Researcher: What surface does this minibinder cover on the glycerophosphodiester phosphodiesterase from Thermodesulfobacteriota?

Target: MNIDRFPTPLFIAHRGYSSRYPENTLAAFNAAIDAGARMIELDVNLSRDRQMVVIHDETVDRTTSGTGRVAEHTLSQLSRLDAGSWFDPQFCRETLPTLAQVLDAVKGQVMVNIEIKPEAYESHGPPDAVERQVLDLVCKKQMLDDVLVSSFEWQVLDNLRTLAPGIALGLLSDLPVDRSLLYWYQRIRGFSWHPDYRVLTRPQVDALHDVGARVFPYAVDGRMDTGGMLAMGVDGLIVDDPRQMTA

Starting binder: MKFWTKGEKKAAAEILSKAFQAVGDAEVALAIEHDASGDPEEKAELQRQIDEAQKMKRKLRKLLHEARA

A model of the two together, with the target as the first chain:
């Protein structure tokens, strides 16, 4: 994976430059690149017509002009929504991008952490399951070495490992390290562990380092104790303001 | 949990975290048994139990996020 070519700690732009631009939009991703970010993070869900849409919440209400569940809207309906004005009126032309649109916009400029939302996971394993769609798209765009796929739904990562031996996979969690995390990390042959920074302790960093994992904490509220996390020896930070990355 | 105090939400989050961990331990035990089995009927039943454990973990995670909000 090309991530190994960059010095640690790695600063990952959480939903793009989301402290100053509307999250999960092309504006936020382009601003992260302009700020010198080496990796962006984004969230993927499926529309009613099974298209990959970049959005964090299972509903559109918080970050768009619309209401209701992502999975109950077609891509055409989602593409008409204003995805920027909730943040600031100057972004009124921003829309919800597809994953393909984001990858086209950033290819060759930045690495991408693609988070598959649990709501997109389908346990019955249809042939167009979200993990197959993500893999097919990444392969089509020749970006396999430029992506890290993460999820709170570890079964989707295990499915991806079966489909693609070489893809980098990140296990997300919001609980302290336990036997389940260590088992799934090793079974999946993960690249990284993405904990909620609020549960992270030095012994947990050491436990995941002992099994070869990189540790990339995130913050739900965008307020990470970056100094404290770095002092624990984490390998990167998922942060809303990528300008801290240029130091 | 809309009308709960912050203290009640914190206590609920601790209980939910322990429940999530316990279900996760059960899921791992089932996955190990599933992988070791050579009997297709036994594997199918173990897979059903794994699916139920994963479904419960998804429900518990949603409740945990609400309690921490």
């Amino acid at each position: 994976m090309n991530i190994d070519r960059f010095p640690t700690p790695l600063f990952i732009a959480h939903r793009g430059y989301s402290s100053r631009y509307p999250e999960n939009t092309l504006a936020a991703f382009n601003a992260a690149i302009d700020a010198g970010a080496r990796m962006i993070e984004l969230d993927v869900n499926l529309s009613r017509d099974r298209q990959m849409v970049v959005i964090h919440d299972e509903t559109v209400d918080r970050t768009t002009s619309g209401t209701g569940r992502v999975a109950e809207h077609t891509l055409s309906q989602l593409s008409r929504l204003d995805a920027g004005s909730w943040f600031d009126p100057q972004f009124c032309r921003e829309t919800l991008p597809t994953l393909a649109q984001v990858l086209d916009a950033v290819k060759g400029q930045v690495m991408v952490n693609i988070e598959i939302k649990p709501e997109a996971y389908e346990s019955h394993g249809p042939p167009d399951a979200v993990e197959r769609q993500v893999l097919d798209l990444v392969c089509k765009k020749q970006m396999l070495d430029d992506v890290l796929v993460s999820s709170f739904e570890w079964q989707v990562l295990d499915n991806l490992r079966t489909l693609a031996p070489g893809i980098a996979l990140g296990l997300l969690s919001d609980l302290p390290v336990d036997r389940s995390l260590l088992y799934w990390y090793q079974r999946i042959r993960g690249f990284s562990w993405h904990p909620d920074y609020r549960v992270l302790t030095r012994p947990q960093v050491d436990a995941l380092h002992d099994v070869g994992a990189r540790v990339f904490p995130y913050a739900v509220d965008g307020r990470m104790d970056t100094g404290g996390m770095l002092a624990m020896g984490v390998d990167g930070l998922i942060v809303d303001d990528p300008r801290q990355m240029t130091a | 949990m809309k009308f709960w105090t912050k203290g009640e939400k914190k206590a609920a989050a601790e209980i939910l975290s322990k429940a999530f961990q316990a279900v996760g331990d059960a899921e791992v035990a089932l996955a190990i048994e599933h992988d070791a089995s050579g009997d297709p009927e036994e594997k199918a039943e173990l897979q059903r139990q794994i699916d139920e454990a994963q479904k419960m973990k998804r429900k518990l995670r949603k409740l945990l996020h609400e309690a921490r909000a």

Modeller: Its two helices lie across a patch of helices and loops that mixes aromatic and aliphatic side chains with charged ones. All structures and binding effects here are computed predictions, not experimental findings. Each design modifies the best so far, the parent sequence.

Researcher: Does K57P leave binding intact?

Modeller: No, it is predicted to impair binding severely. K57, in the second helix, only grazes target W154 and S180, yet with proline no reliable pose emerges. Proline probably disrupts the helix.

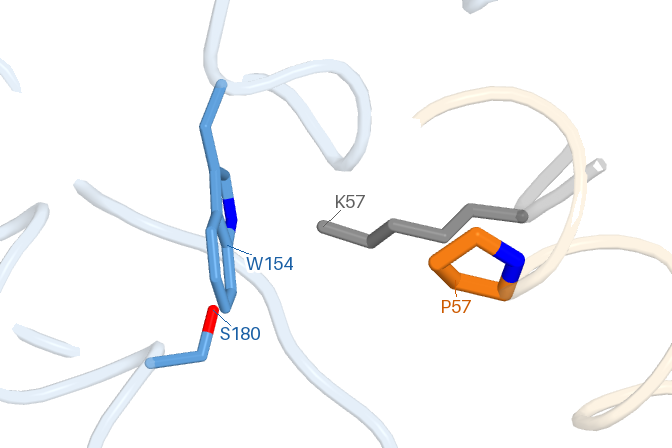
K57P beside target W154 and S180, with the old side chain gray, the new one orange and target residues blue. Dashes in these pictures mark polar contacts in a single prediction; only those that persist from model to model count as bonds in the text.

Researcher: How does binding shift, if at all, with G24V?

Modeller: The prediction shifts far downward. G24, in the first helix, brushes target S180, and the valine design has no dependable placement. There may be no room for a branched side chain.

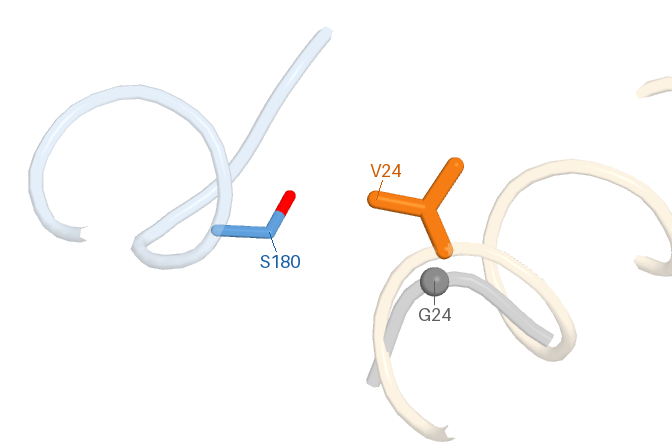
G24V beside target S180.

Researcher: Would dropping H65R mean missing a better binder?

Modeller: Yes, it is predicted to bind better, and becomes the parent sequence. H65, late in the second helix, hydrogen-bonds to target D174, while arginine lightly touches D174 and F152. Positive charge may suit this acidic spot, though such slight contacts don't establish why.

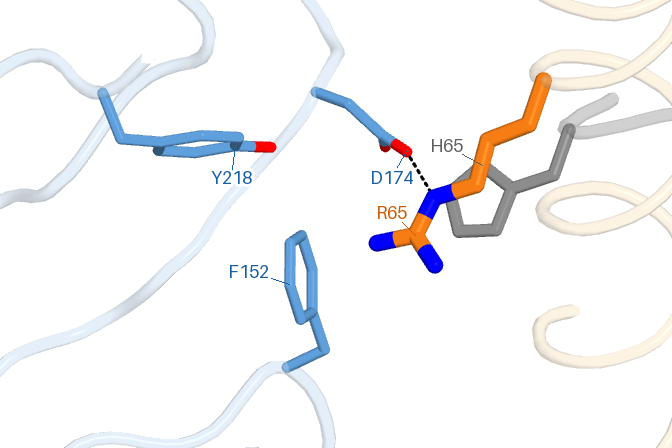
H65R with target F152, D174 and Y218.

Researcher: After G24Q, how well does it bind?

Modeller: Probably far less well. Glycine's light contact with target S180 again gives way to an uncertain pose. Since polar glutamine and nonpolar valine both fail, size is the likely problem.

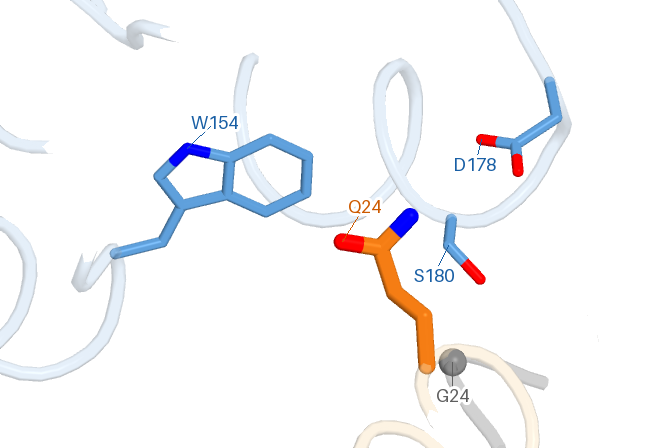
G24Q with target W154, D178 and S180.

Researcher: Does binding survive R61M?

Modeller: No, modelled binding suffers greatly. R61, in the second helix, hydrogen-bonds to the target's F152 backbone, salt-bridges D174 and packs against both. Methionine instead meets target L175 and P176 in a shifted pose, and contacts with target W184 and Q155 disappear. Arginine's polar bonds may hold the binder in register.

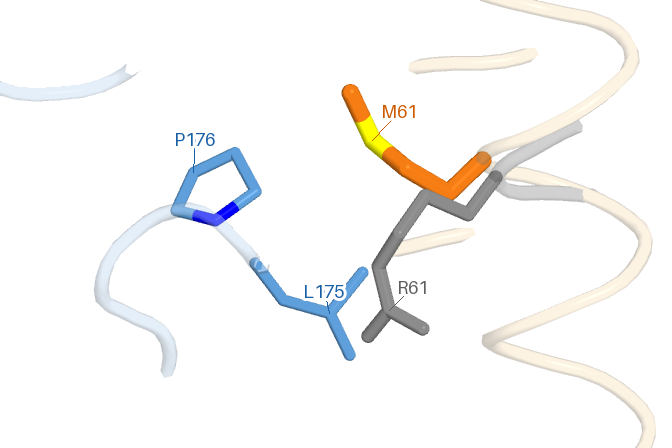
R61M with target L175 and P176, the old binder laid onto the new pose.

Researcher: Which way, if any, does D35F/R58H move binding?

Modeller: Sharply downward in the prediction, with no trustworthy pose. Each helix gives up a salt bridge: binder D35 to target R187, and binder R58 to target E153. Either swap, or both, could be responsible.

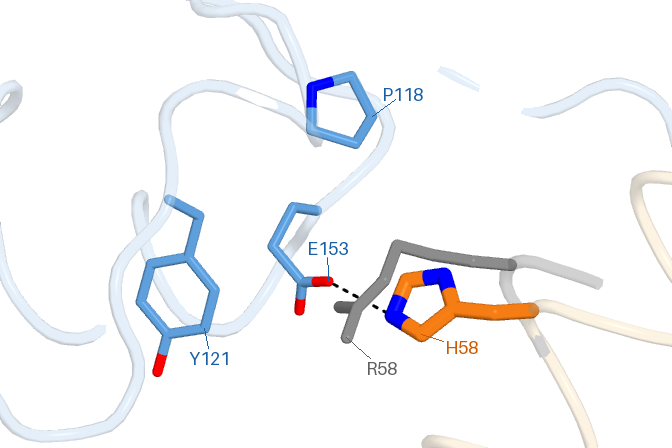
R58H with target P118, Y121 and E153.

Researcher: I'm tempted to drop D25F/A31K. Would I miss a better binder?

Modeller: No, predicted binding declines. In the first helix, D25 skims target R179 and S180, and A31 skims target Y183 and W184. Phenylalanine packs against target D178 and S180, while lysine lies along Y183 and W184 and hydrogen-bonds to target Q155. But lysine also nears the target's positive R187, and binder L64 leaves target L175. Repulsion may outweigh the added contacts, though neither swap is isolated.

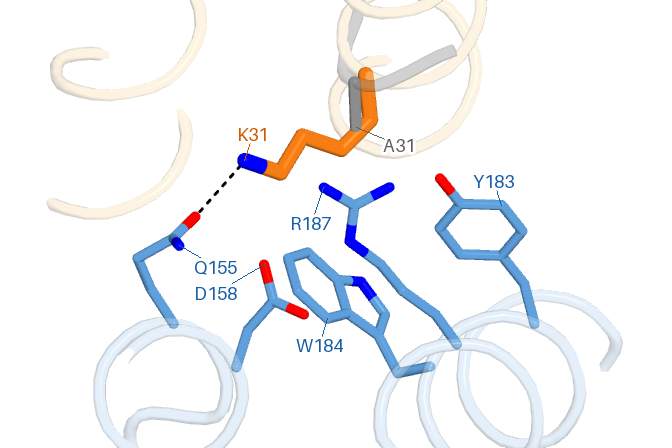
A31K with target Q155, Y183, W184 and R187.

Researcher: How well does it bind after R58Q?

Modeller: Probably less well. The salt bridge to target E153 becomes a hydrogen bond, with some packing against target P118. A neutral amide apparently cannot replace the charge pairing.

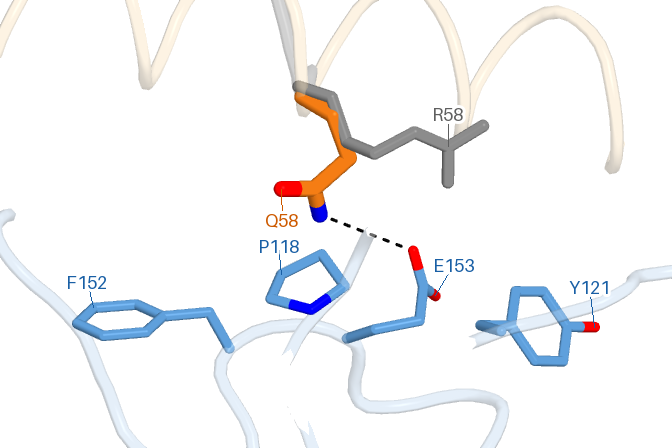
R58Q with target P118, Y121, F152 and E153.

Researcher: Does F20L/Q21R leave binding intact?

Modeller: Yes, and predicted binding improves greatly, so both first-helix swaps enter the parent sequence. Leucine rests against target L175, as phenylalanine does, and arginine packs against target D178, which glutamine only grazes. Binder Q54 and L64 lose packing, and binder R68 nears the like-charged target R198. Leucine may fit better, or arginine may favor the acidic neighbor; this design cannot separate them.

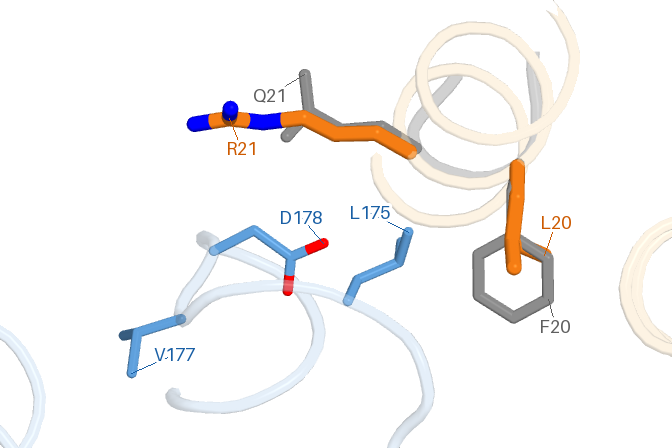
F20L/Q21R with target L175, V177 and D178.

Researcher: Does binding shift with the reversal R21Q?

Modeller: Not appreciably in the prediction, so R21 stays. Glutamine now also packs against target D178. With the arginine dispensable, F20L appears to account for the preceding gain.

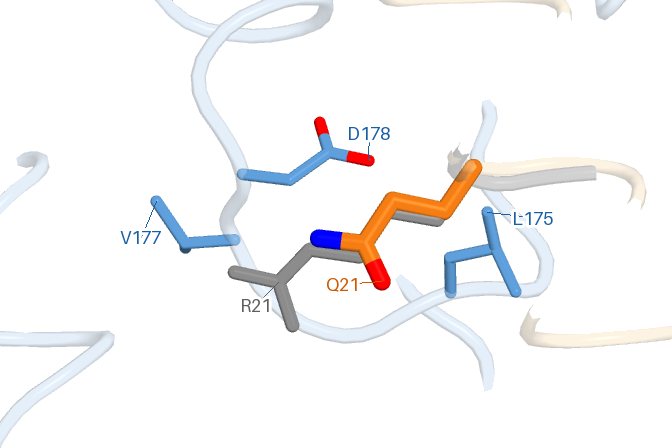
R21Q with target L175, V177 and D178.

Researcher: Would skipping R21D/R65W cost me a better binder?

Modeller: No, expected binding falls steeply. Aspartate replaces packing against target D178 with a like charge beside it. R65, which in this parent sequence touches target F152 and salt-bridges D174, becomes a tryptophan that hydrogen-bonds to D174 and spreads over target D196, R198 and V199. Binder K62 also loses its salt bridge to target E58. Removing positive charge near these acids plausibly hurts, but the blame cannot be divided.

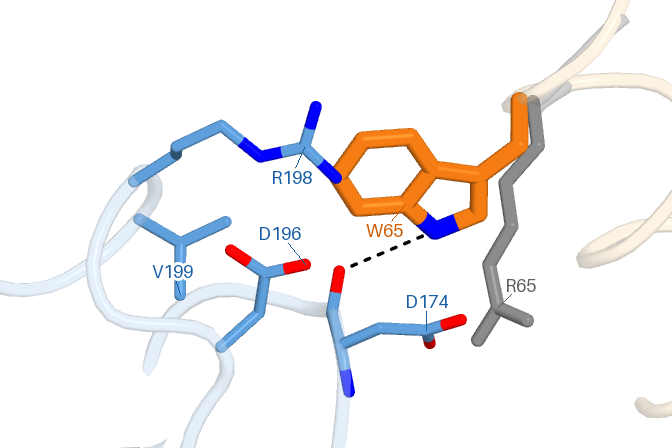
R65W with target D174, D196, R198 and V199, the old binder laid onto the new pose.

Researcher: After D51I, how well does it bind?

Modeller: Probably better, and the swap joins the parent sequence. D51, in the second helix, has no lasting target contact, whereas isoleucine sits against target S123. The added packing may help, as may shedding a negative charge.

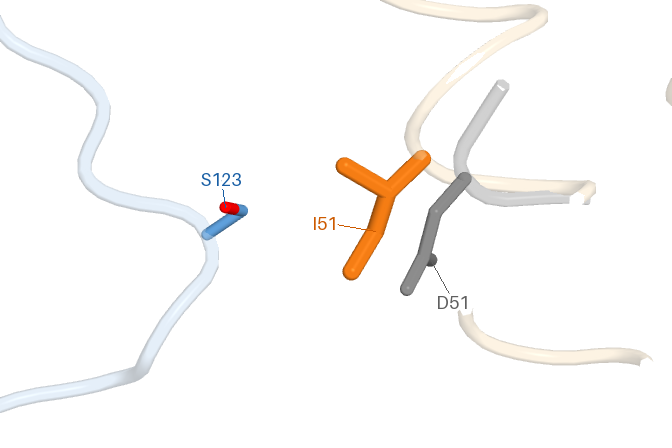
D51I beside target S123.

Researcher: Is binding preserved with E27D?

Modeller: No, it is predicted to weaken. E27, in the first helix, lies against target W184, which aspartate hardly reaches. Binder A31 picks up contact with that ring, but binder Q54 loses its hydrogen bond to target Q155. The charge is unchanged, so length seems to matter.

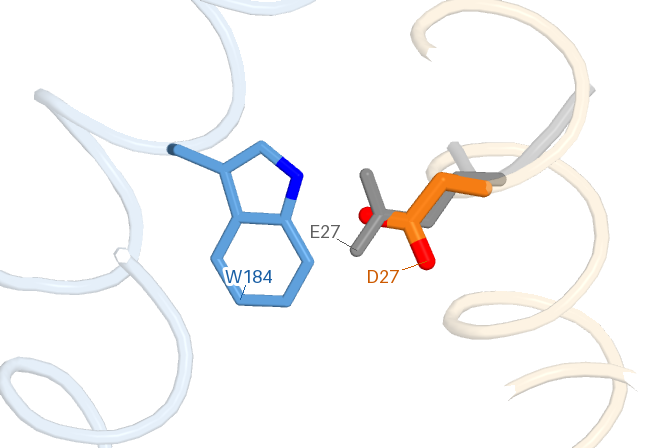
E27D beside target W184.

Researcher: How does binding shift, if at all, with K43R?

Modeller: It holds about level in the prediction, and K43 stays. Neither side chain at this second-helix position makes steady contact with the target.

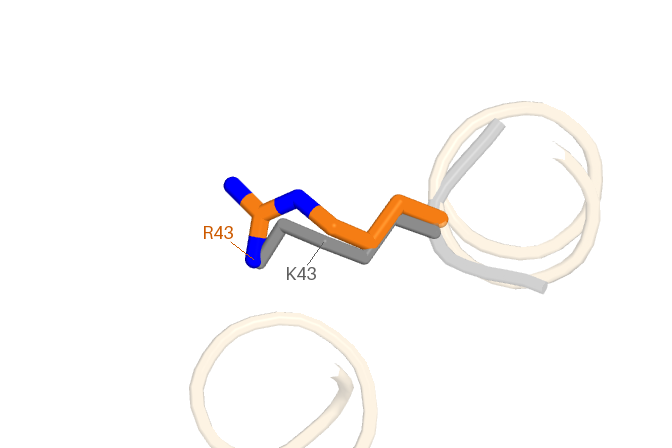
K43R, with no target residue close enough to draw.

Researcher: If I drop L20E, do I miss a better binder?

Modeller: No, computed binding declines sharply. Glutamate still touches target L175, but binder R61 and R65 lose their packing against target F152. A carboxylate probably suits the nonpolar L175 poorly.

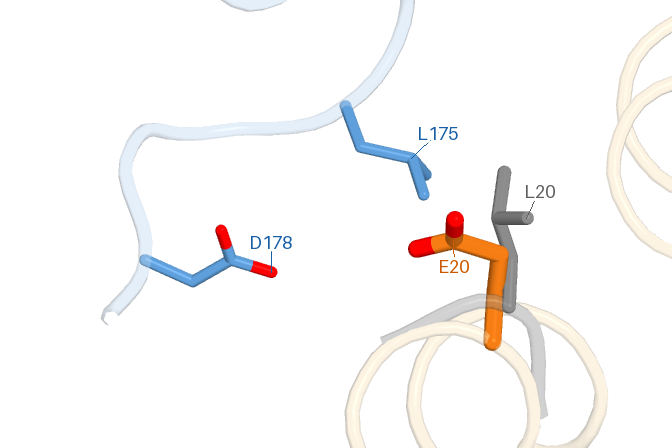
L20E with target L175 and D178.

Researcher: How well does it bind after E27S?

Modeller: Probably far less well. Serine keeps little of glutamate's contact with target W184, and binder R68 loses its salt bridge to target D196, although binder R61 gains one to target D174. Like aspartate, serine seems too short to cover the ring.

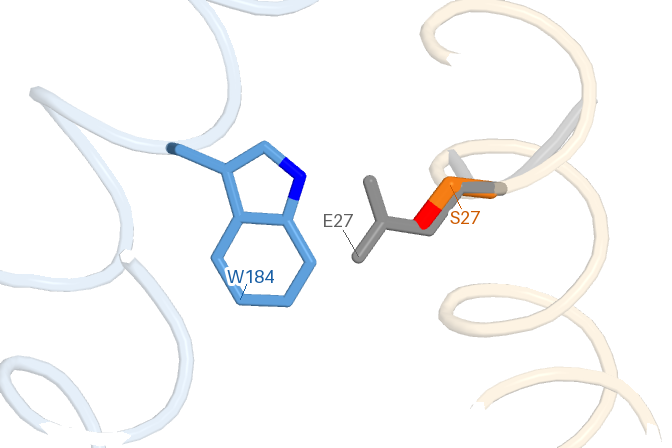
E27S beside target W184.

Researcher: Does S17A leave binding intact?

Modeller: Yes, predicted binding is essentially untouched, and S17 stays. Both residues just brush target L175 from the first helix. Binder R68 loses its salt bridge to target D196 but also its closeness to target R198, changes that may offset each other.

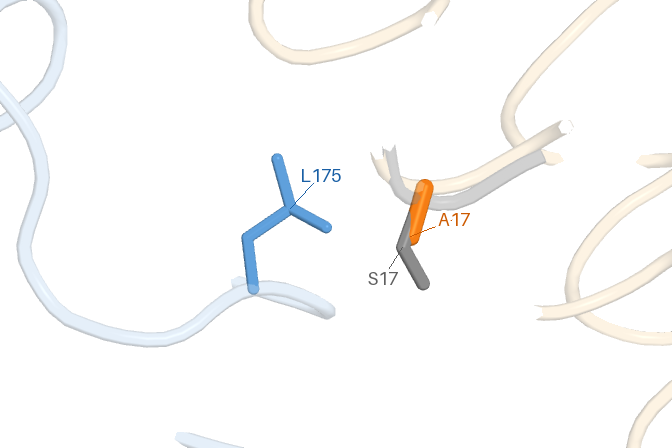
S17A beside target L175.

Researcher: Which design comes out best overall?

Modeller: The one carrying F20L/Q21R/D51I/H65R, which has a confidently modelled interface and is predicted to bind far better than the start.

Final binder: MKFWTKGEKKAAAEILSKALRAVGDAEVALAIEHDASGDPEEKAELQRQIIEAQKMKRKLRKLLREARA

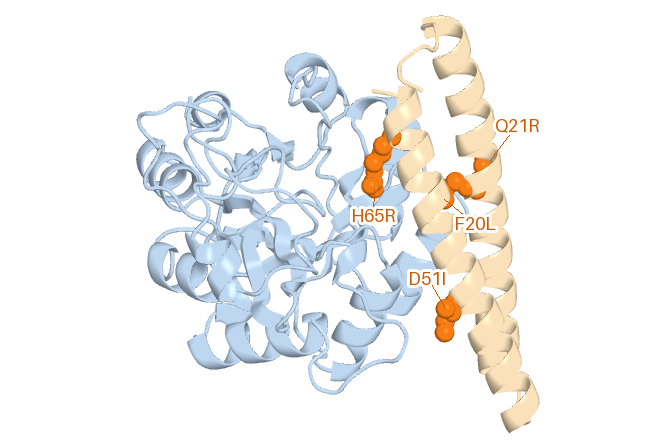
The final complex, target pale blue and binder pale orange, with side chains that differ from the start as orange spheres.

Researcher: What does this target want from a binder?

Modeller: On the binder's first helix, the predictions favor leucine at 20 against target L175, glycine at 24, and glutamate's reach at 27 over target W184. Position 21 accepts arginine or glutamine. Binder V28, A31 and I32 cover target Y183, and binder D35 pairs with target R187, though no swap isolates their contributions.

On the second helix, they favor isoleucine at 51 against target S123, and arginines at 58, 61 and 65 facing target E153, F152 and D174. Binder Q54, K62 and R68 add polar links to target Q155, E58 and D196, respectively.

They argue against proline at 57, bulk at 24, a shorter residue at 27, an acid at 20, and neutral replacements for the second-helix arginines. Like charges near target D178 or R187 also look unfavorable, although that evidence comes only from paired swaps.